# A nanobody against a DUF952 domain-containing protein

The target, a eukaryotic DUF952 domain-containing protein: MVFPTVSGEDAGRWAPTGLGDGTHAHSVPKRVFKLAIQEEVTAFNKSGKIESSLDATDGFIHLSDNVSARVVAKLFFTKATDLRLIELDAQKFEGPIQWIIGKMGDAQPDRKVLDRAKTTIHFLRSDGCVHVYGGVSTKWIVREEAVPLGADGVHIFPEWLDAM

The starting nanobody: QVQLVETGGGLVQAGGSLRLSCATSGFLAYVTSRGWYRQAPGKERELVASIRVNGKTEYADSVKGRFTISRDNAKNTISLEMNSLKPDDTAVYYCNIRRGEYNTIDNWGQGTQVTVSS

The two are predicted to dock like this:
Amino acid sequence: MVFPTVSGEDAGRWAPTGLGDGTHAHSVPKRVFKLAIQEEVTAFNKSGKIESSLDATDGFIHLSDNVSARVVAKLFFTKATDLRLIELDAQKFEGPIQWIIGKMGDAQPDRKVLDRAKTTIHFLRSDGCVHVYGGVSTKWIVREEAVPLGADGVHIFPEWLDAM
Amino acid sequence: QVQLVETGGGLVQAGGSLRLSCATSGFLAYVTSRGWYRQAPGKERELVASIRVNGKTEYADSVKGRFTISRDNAKNTISLEMNSLKPDDTAVYYCNIRRGEYNTIDNWGQGTQVTVSS
């Protein structure tokens, strides 16, 4: 899938989504989310990069849309007492930006595809998984909040997450 | 909510080859690795081969040079090509997906029997 890229002073603008299915432009999230424990958030702030050990190993940043963030917390942060939610403005990621709409199980974009933009956002839409290649700066944090573990073992998310 | 289904097991003579396949589906967020494990009667389950999302592979010493793990992302499958099979390779082979970092979750198939006769 090839999108025209916007160059020059339009850094940070989104490339339109795929040919052959014009329905996806409104389905890409403008805000994306990182779940992390406090130690990771501290490291992000020190480095200026949103990058966990898993992200570094995998070669892309694991983010979520607003719906999947709860699922990620339930499955992968089950007992975390220091969980944080970081809201990021994907529209401000370093440009040129390309979006690739995919589904669970799709291959990582190959080098030739990644080289078309500074930032590639691979959105696995059916699952709400947002994989970012090219790095994510802490400059693009909109807000960062605690996600406390409730007495029943379920994390308590801010209500504004559902309004998005 | 991950499903893994193995196919390709069976009976083969020593020196022969088999190809195992694992169809994967479901919620695959935060996958860190995909792999094959095996368990012979009376033994603990052991890693045979794994492949990370970035393509890096790991093999048990006993299978290096004989087995090859691969993934076909378009078909959501994980394969194990097994060559130069030995009676010691006889086991139930399990497909595995590991997910998460803070909490890790291992998801397992039901297994497929591989029997290598001498």

The site on the target combined hydrophobic residues from helices (Leu54, Val71, Val72, Leu75, Phe76), a strand (Ile37) and loops (Phe77, Ala80, Met104) with polar ones, including Thr57, Asp58, His62, Thr78, Gln108 and Asp127. All structures and binding effects described here were computed, not measured.

Each design was made by replacing nanobody residues in the template, the best design up to that point. The contact partners named for those residues always belong to the target.

1. The first design combined Phe27Val + Thr32Tyr + Tyr102Trp. In CDR1, Phe27 had rested against the target's Val71, Leu75 and Asp127, and Thr32 against Leu54; in CDR3, Tyr102 had met Ile37, Phe77 and Ala80. The combination was predicted to be very harmful. No reliable complex emerged, so the effects of shrinking one side chain and enlarging two could not be separated.

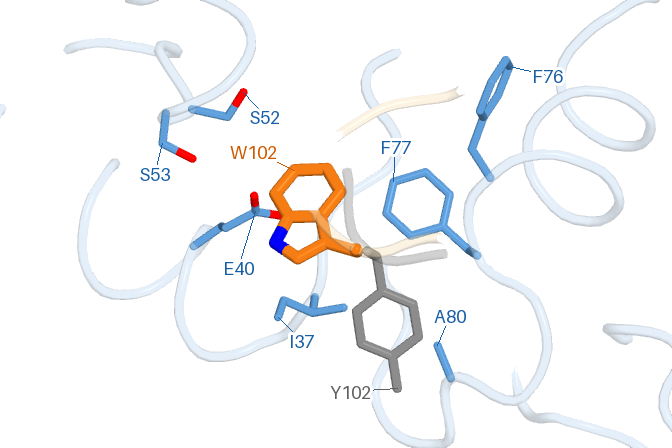
Tyr102Trp, with the old side chain gray, the new one orange, and target residues including Ile37, Phe77 and Ala80 blue. Throughout, dashed lines are the polar contacts of just the one model drawn; some don't hold up in repeat predictions, and the text doesn't count them.

2. Glu101Gly + Asn103Asp altered CDR3. Glu101 had touched Leu54 and hydrogen-bonded to its backbone, while lying near the like-charged Glu40 of the target. Asn103 had lain along Phe76, Phe77 and Thr78, hydrogen-bonding to their backbone. This design was expected to be a much weaker binder. Its position on the target was uncertain, leaving no contacts to explain the loss.

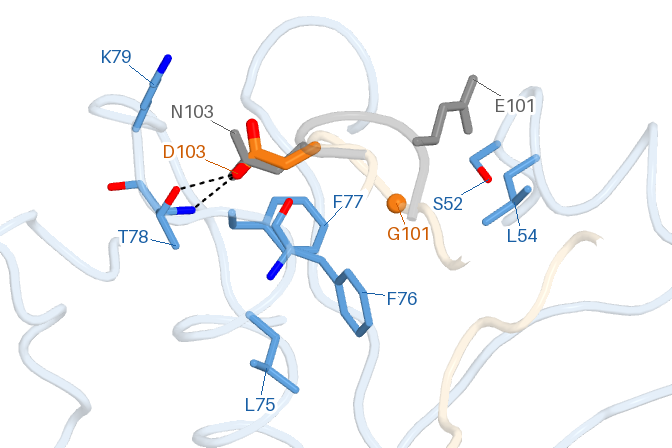
Glu101Gly + Asn103Asp beside target residues Leu54, Phe76, Phe77 and Thr78.

3. Glu101Gly + Asn103Asp + Thr104Pro repeated that pair and added a replacement at nanobody Thr104, which had no consistent contact with the target. Against the starting template, the set was predicted to be strongly harmful. The binding mode was again unresolved, and any stiffening by proline apparently did not offset the other changes.

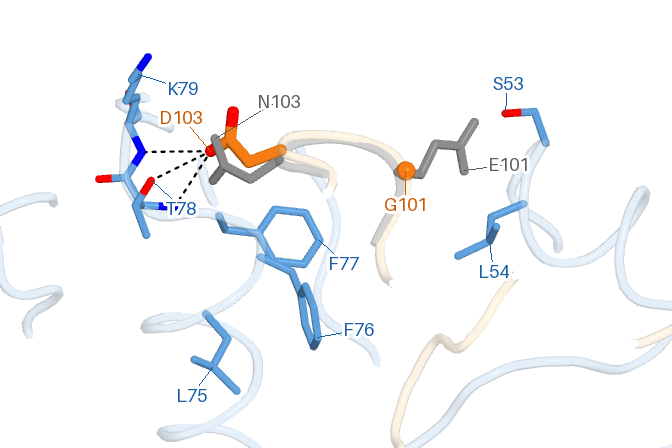
Glu101Gly + Asn103Asp in the third design, with target residues Leu54 and Leu75 through Lys79.

4. In Arg99Gln + Glu101Pro, the old arginine had leaned on the target's Phe76, and the glutamate on Leu54, near Glu40. The pair was predicted to be helpful, and this design became the template. Gln99 kept the Phe76 contact, while Pro101 lay against Phe76 and Phe77. Framework Asn73 gained contact with Asp106, although Asn103 lost its hydrogen bond to Phe77 and Ile105 its contact with Leu75. Proline plausibly removed a charge repulsion and offered a nonpolar ring to the aromatic surface, but neither replacement was tested alone.

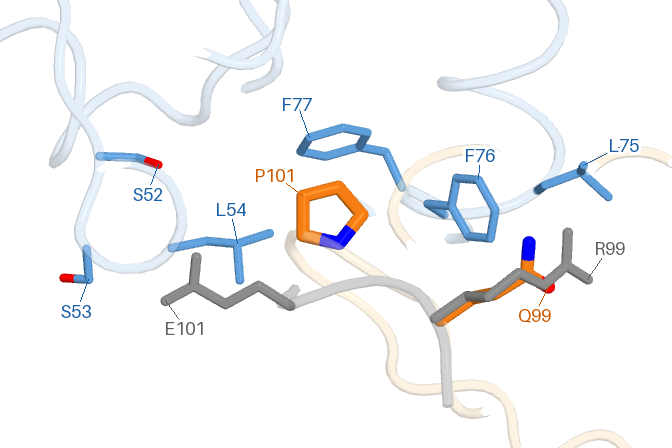
Arg99Gln + Glu101Pro with target residues Leu54, Phe76 and Phe77.

5. Phe27Tyr + Gly100Pro changed the ring lying against the target's Val71, Leu75 and Asp127, and a glycine that only grazed Leu54 and Phe76. The result was expected to be a far weaker binder than the new template. Tyr27 touched Val71, Leu75 and Phe76 and hydrogen-bonded to the Asp127 backbone, while Pro100 met Leu54. These contacts did not explain the decline; burial of a hydroxyl or strain in the loop may have contributed.

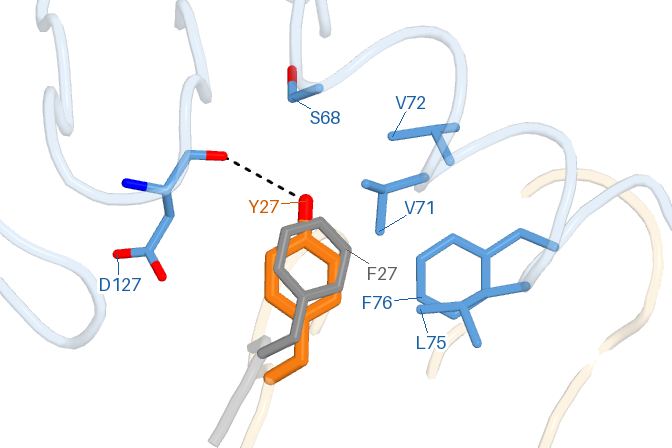
Phe27Tyr among target residues Val71, Leu75, Phe76 and Asp127.

6. Phe27Leu + Tyr30Arg exchanged two CDR1 aromatics: Phe27, beside the target's Val71 and Leu75, and Tyr30, which had contacted Leu54, His62, Val72 and Phe76. The change was predicted to be very harmful. No dependable binding mode was found, though placing a charge in largely nonpolar surroundings was one plausible cost.

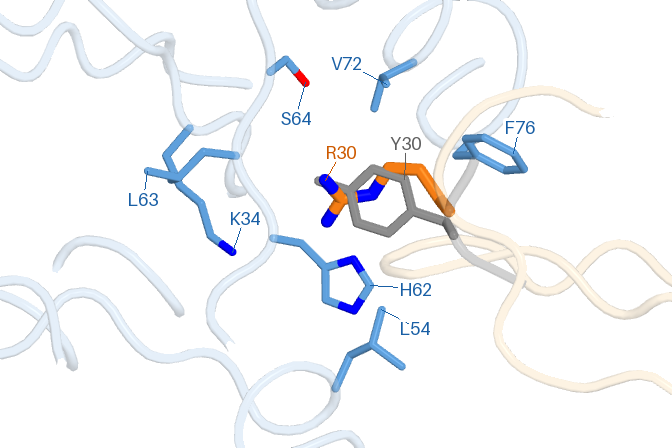
Tyr30Arg among target residues Leu54, His62, Val72 and Phe76.

7. Tyr30Arg + Val53Ile paired the same arginine with a replacement in CDR2, where Val53 had sat against the target's Asp58. A much weaker binder was expected. Ile53 still touched Asp58, and Arg30 reached Leu54, Phe76 and Phe77, but not His62 or Val72. Some contacts formed elsewhere, yet Thr32 parted from Leu54, and Pro101 from Phe76 and Phe77. Arginine probably filled the tyrosine's space poorly, a reading consistent with both designs that carried it, though neither isolated it.

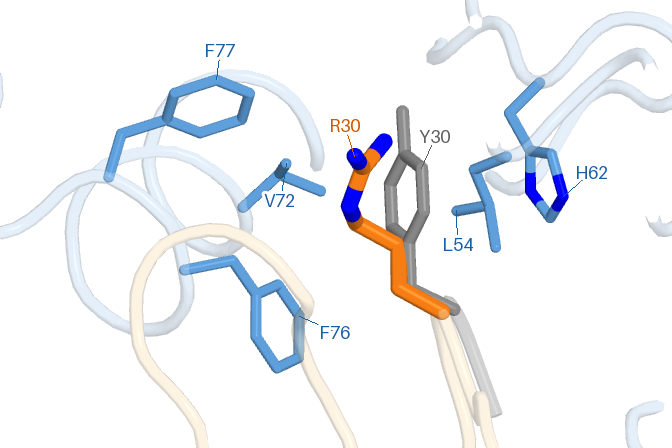
Tyr30Arg with target residues Leu54, His62, Val72, Phe76 and Phe77.

8. Leu28Phe + Gly100Asp involved a leucine that had touched the target's Met104 and the glycine skimming Leu54 and Phe76. Together they were predicted to be highly harmful. Phe28 retained Met104 and Asp100 only brushed Leu54, so the contacts offered little explanation. The loop may have needed glycine's small size or backbone freedom, which would also fit the earlier proline.

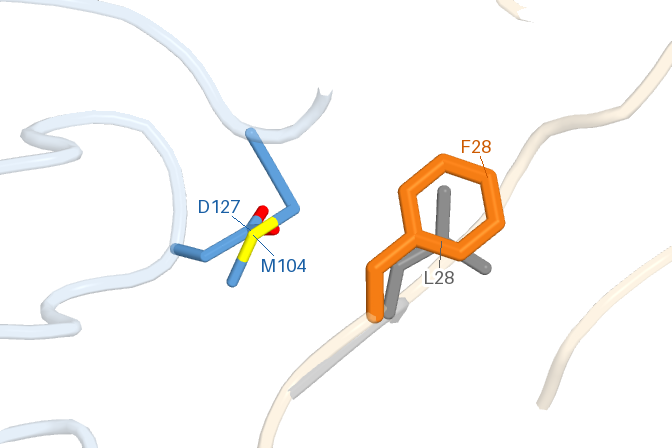
Leu28Phe beside target residues Met104 and Asp127.

9. Next came Phe27Val + Gly100Thr + Asn103His. In the template, Phe27 adjoined the target's Val71 and Leu75, Gly100 lay near Leu54, and Asn103 hydrogen-bonded to Phe76 and Thr78. This design was expected to be a far weaker binder. It could not be placed reliably on the target, and no single replacement could be blamed.

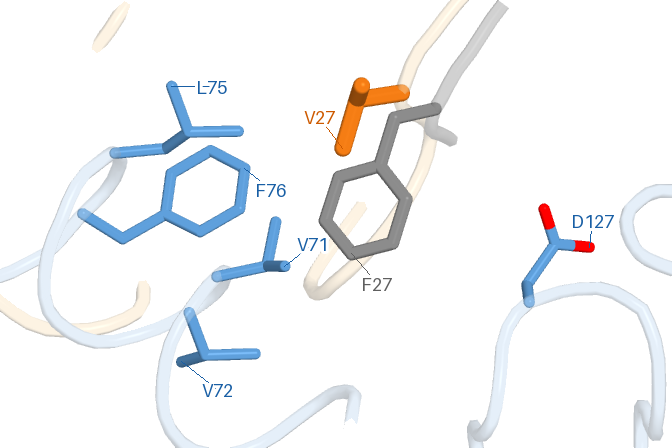
Phe27Val with target residues Val71, Val72, Leu75 and Phe76.

10. Gly100Thr + Tyr102Ser replaced the lightly engaged glycine and the tyrosine that covered the target's Ile37, Phe77 and Ala80. The pair was predicted to be very harmful. No trustworthy structure resulted. Serine would be unlikely to cover that nonpolar patch, although losing the glycine could have mattered as much.

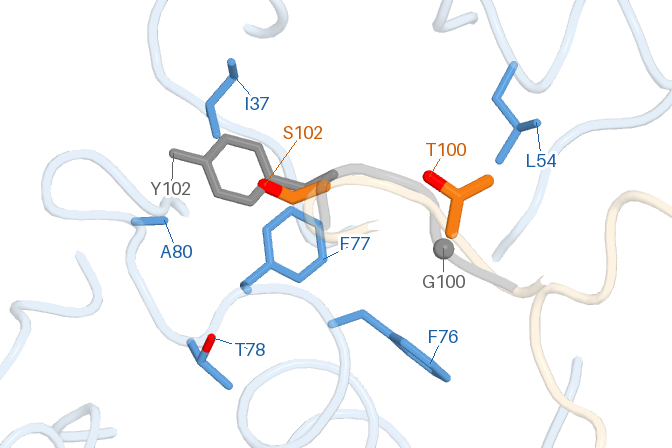
Gly100Thr + Tyr102Ser with target residues Ile37, Leu54, Phe77 and Ala80.

11. Pro101Gly + Asn103Asp changed the proline resting on the target's Phe76 and Phe77 and the asparagine bonded to Phe76 and Thr78. The expected result was a much weaker binder. Asp103 preserved the asparagine's hydrogen bonds and Ile105 regained Leu75, but Gly101 made only glancing contact with Leu54 and Phe76. Lost packing, a looser loop or the cost of desolvating aspartate could each have contributed, here and in the second and third designs.

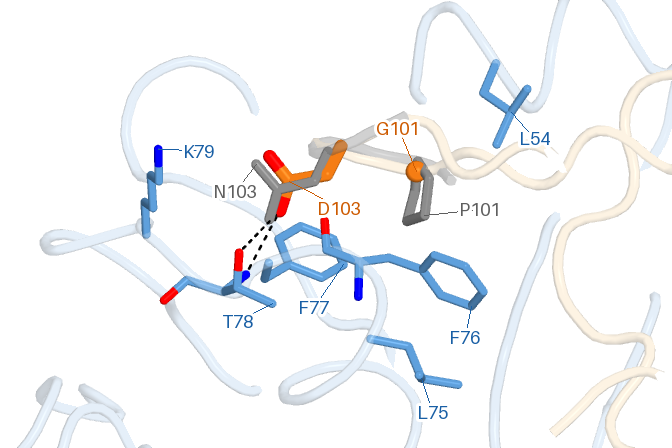
Pro101Gly + Asn103Asp beside target residues Leu54, Phe76, Phe77 and Thr78.

12. In Leu28Gly + Tyr30His + Asn103Met, the leucine had met the target's Met104, the tyrosine had sat among Leu54, His62, Val72 and Phe76, and the asparagine had bonded to Phe76 and Thr78. The set was predicted to be strongly harmful. The complex was too uncertain to interpret, though glycine lacks leucine's packing surface and methionine lacks asparagine's hydrogen-bonding amide.

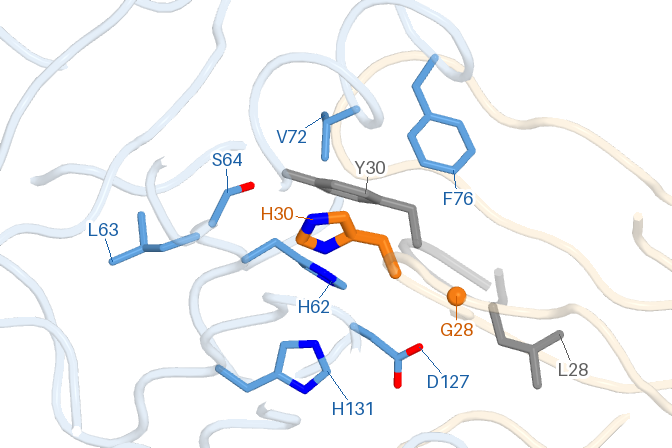
Leu28Gly + Tyr30His with target residues His62, Val72, Phe76 and Asp127.

13. Thr32His + Arg52Thr + Ile105Val spanned all three CDRs. Thr32 had touched the target's Leu54, and Ile105 its Phe76. Arg52, originally salt-bridged to Asp58, only grazed Thr57 and Asp58 in the template. This design was expected to be a stronger binder and became the template. His32 and Val105 kept their predecessors' partners, while Thr52 made no lasting contact. Nanobody Phe27 gained Ser68, Phe76 and Cys129, and Asn103 lost its hydrogen bond to the Thr78 side chain. The replacements may together have let the Phe27 ring settle more closely against the target.

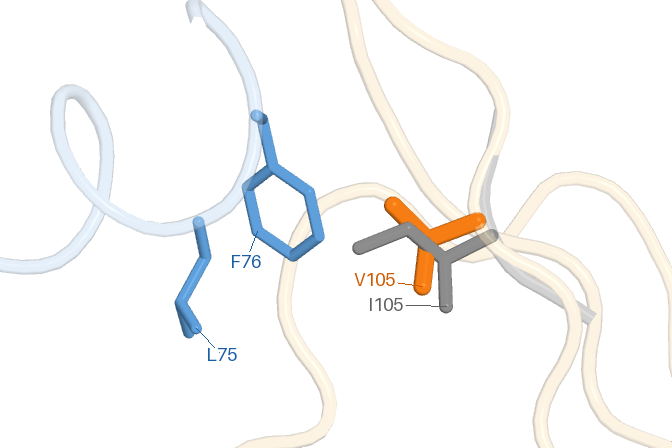
Ile105Val beside target residues Leu75 and Phe76.

14. Gly26Asn + Phe27Met + Asn103Ser followed. Gly26 had brushed the target's Met104 and Asp127; Phe27 had nestled among Ser68, Val71, Val72, Leu75, Phe76, Asp127 and Cys129; and Asn103 had run along Phe76 to Thr78. The replacements were predicted to be very harmful. Without a credible complex the cause remained open, but flexible methionine may have substituted poorly for a flat ring.

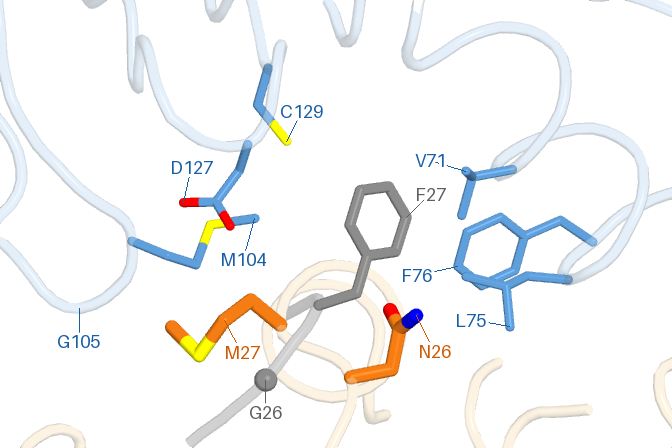
Gly26Asn + Phe27Met with target residues Val71, Leu75, Met104, Asp127 and Cys129.

15. In Val53Ser + Asn54Tyr + Gly100Val, both old CDR2 residues had touched the target's Asp58, and Asn54 had hydrogen-bonded to Gln108 and the Thr57 backbone. Gly100 had skimmed Leu54 and Phe76. This design was expected to be a far weaker binder. Its placement was unresolved, so disruption of the CDR2 hydrogen bonds and loss of the glycine were only possible explanations.

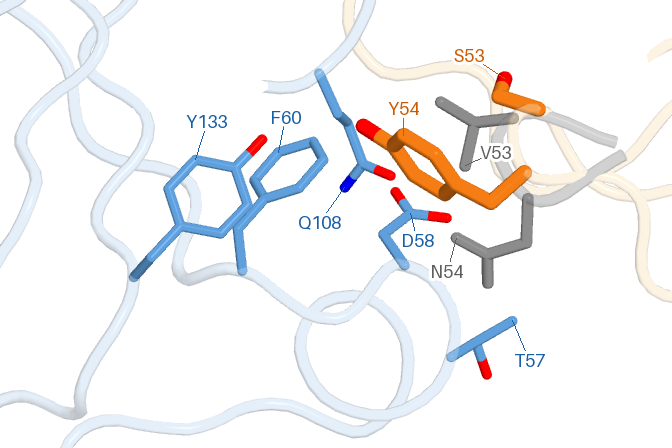
Val53Ser + Asn54Tyr with target residues Thr57, Asp58, Phe60 and Gln108.

The best design overall was the thirteenth, carrying Thr32His + Arg52Thr + Arg99Gln + Glu101Pro + Ile105Val. It was expected to be a much stronger binder than the starting nanobody, and its interface was predicted with moderate confidence.

Its sequence: QVQLVETGGGLVQAGGSLRLSCATSGFLAYVHSRGWYRQAPGKERELVASITVNGKTEYADSVKGRFTISRDNAKNTISLEMNSLKPDDTAVYYCNIRQGPYNTVDNWGQGTQVTVSS

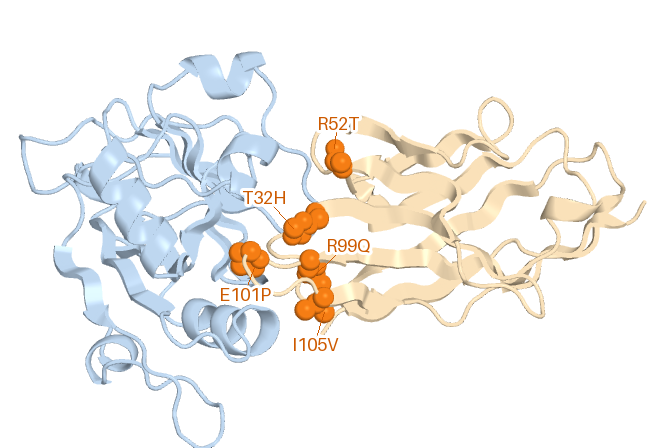
The final complex, with the target pale blue, the nanobody pale orange, and side chains that differ from the start as orange spheres.

The predictions favored a binder that surrounded the target's Phe76 and its hydrophobic neighbors with uncharged side chains. Nanobody aromatics carried much of this interface: Phe27 against the helix bearing Val71 and Leu75, Tyr30 among Leu54, His62 and Val72, and Tyr102 over Ile37, Phe77 and Ala80. Around them, the preferred nanobody had Gln99, Pro101 and Val105 against Phe76, His32 against Leu54, and Leu28 against Met104. Its neutral amide residues Asn54 and Asn103 supplied hydrogen bonds, largely to the target's backbone.

The predictions disfavored every design that replaced one of those aromatics, Leu28, Gly100 or Asn103, including those that put a charge at nanobody position 30, 100 or 103. Because replacements always came in groups, these cautions about single positions remained inferences. The favored course was to keep the aromatic contacts, the glycine and the asparagines, and to adjust the residues around them.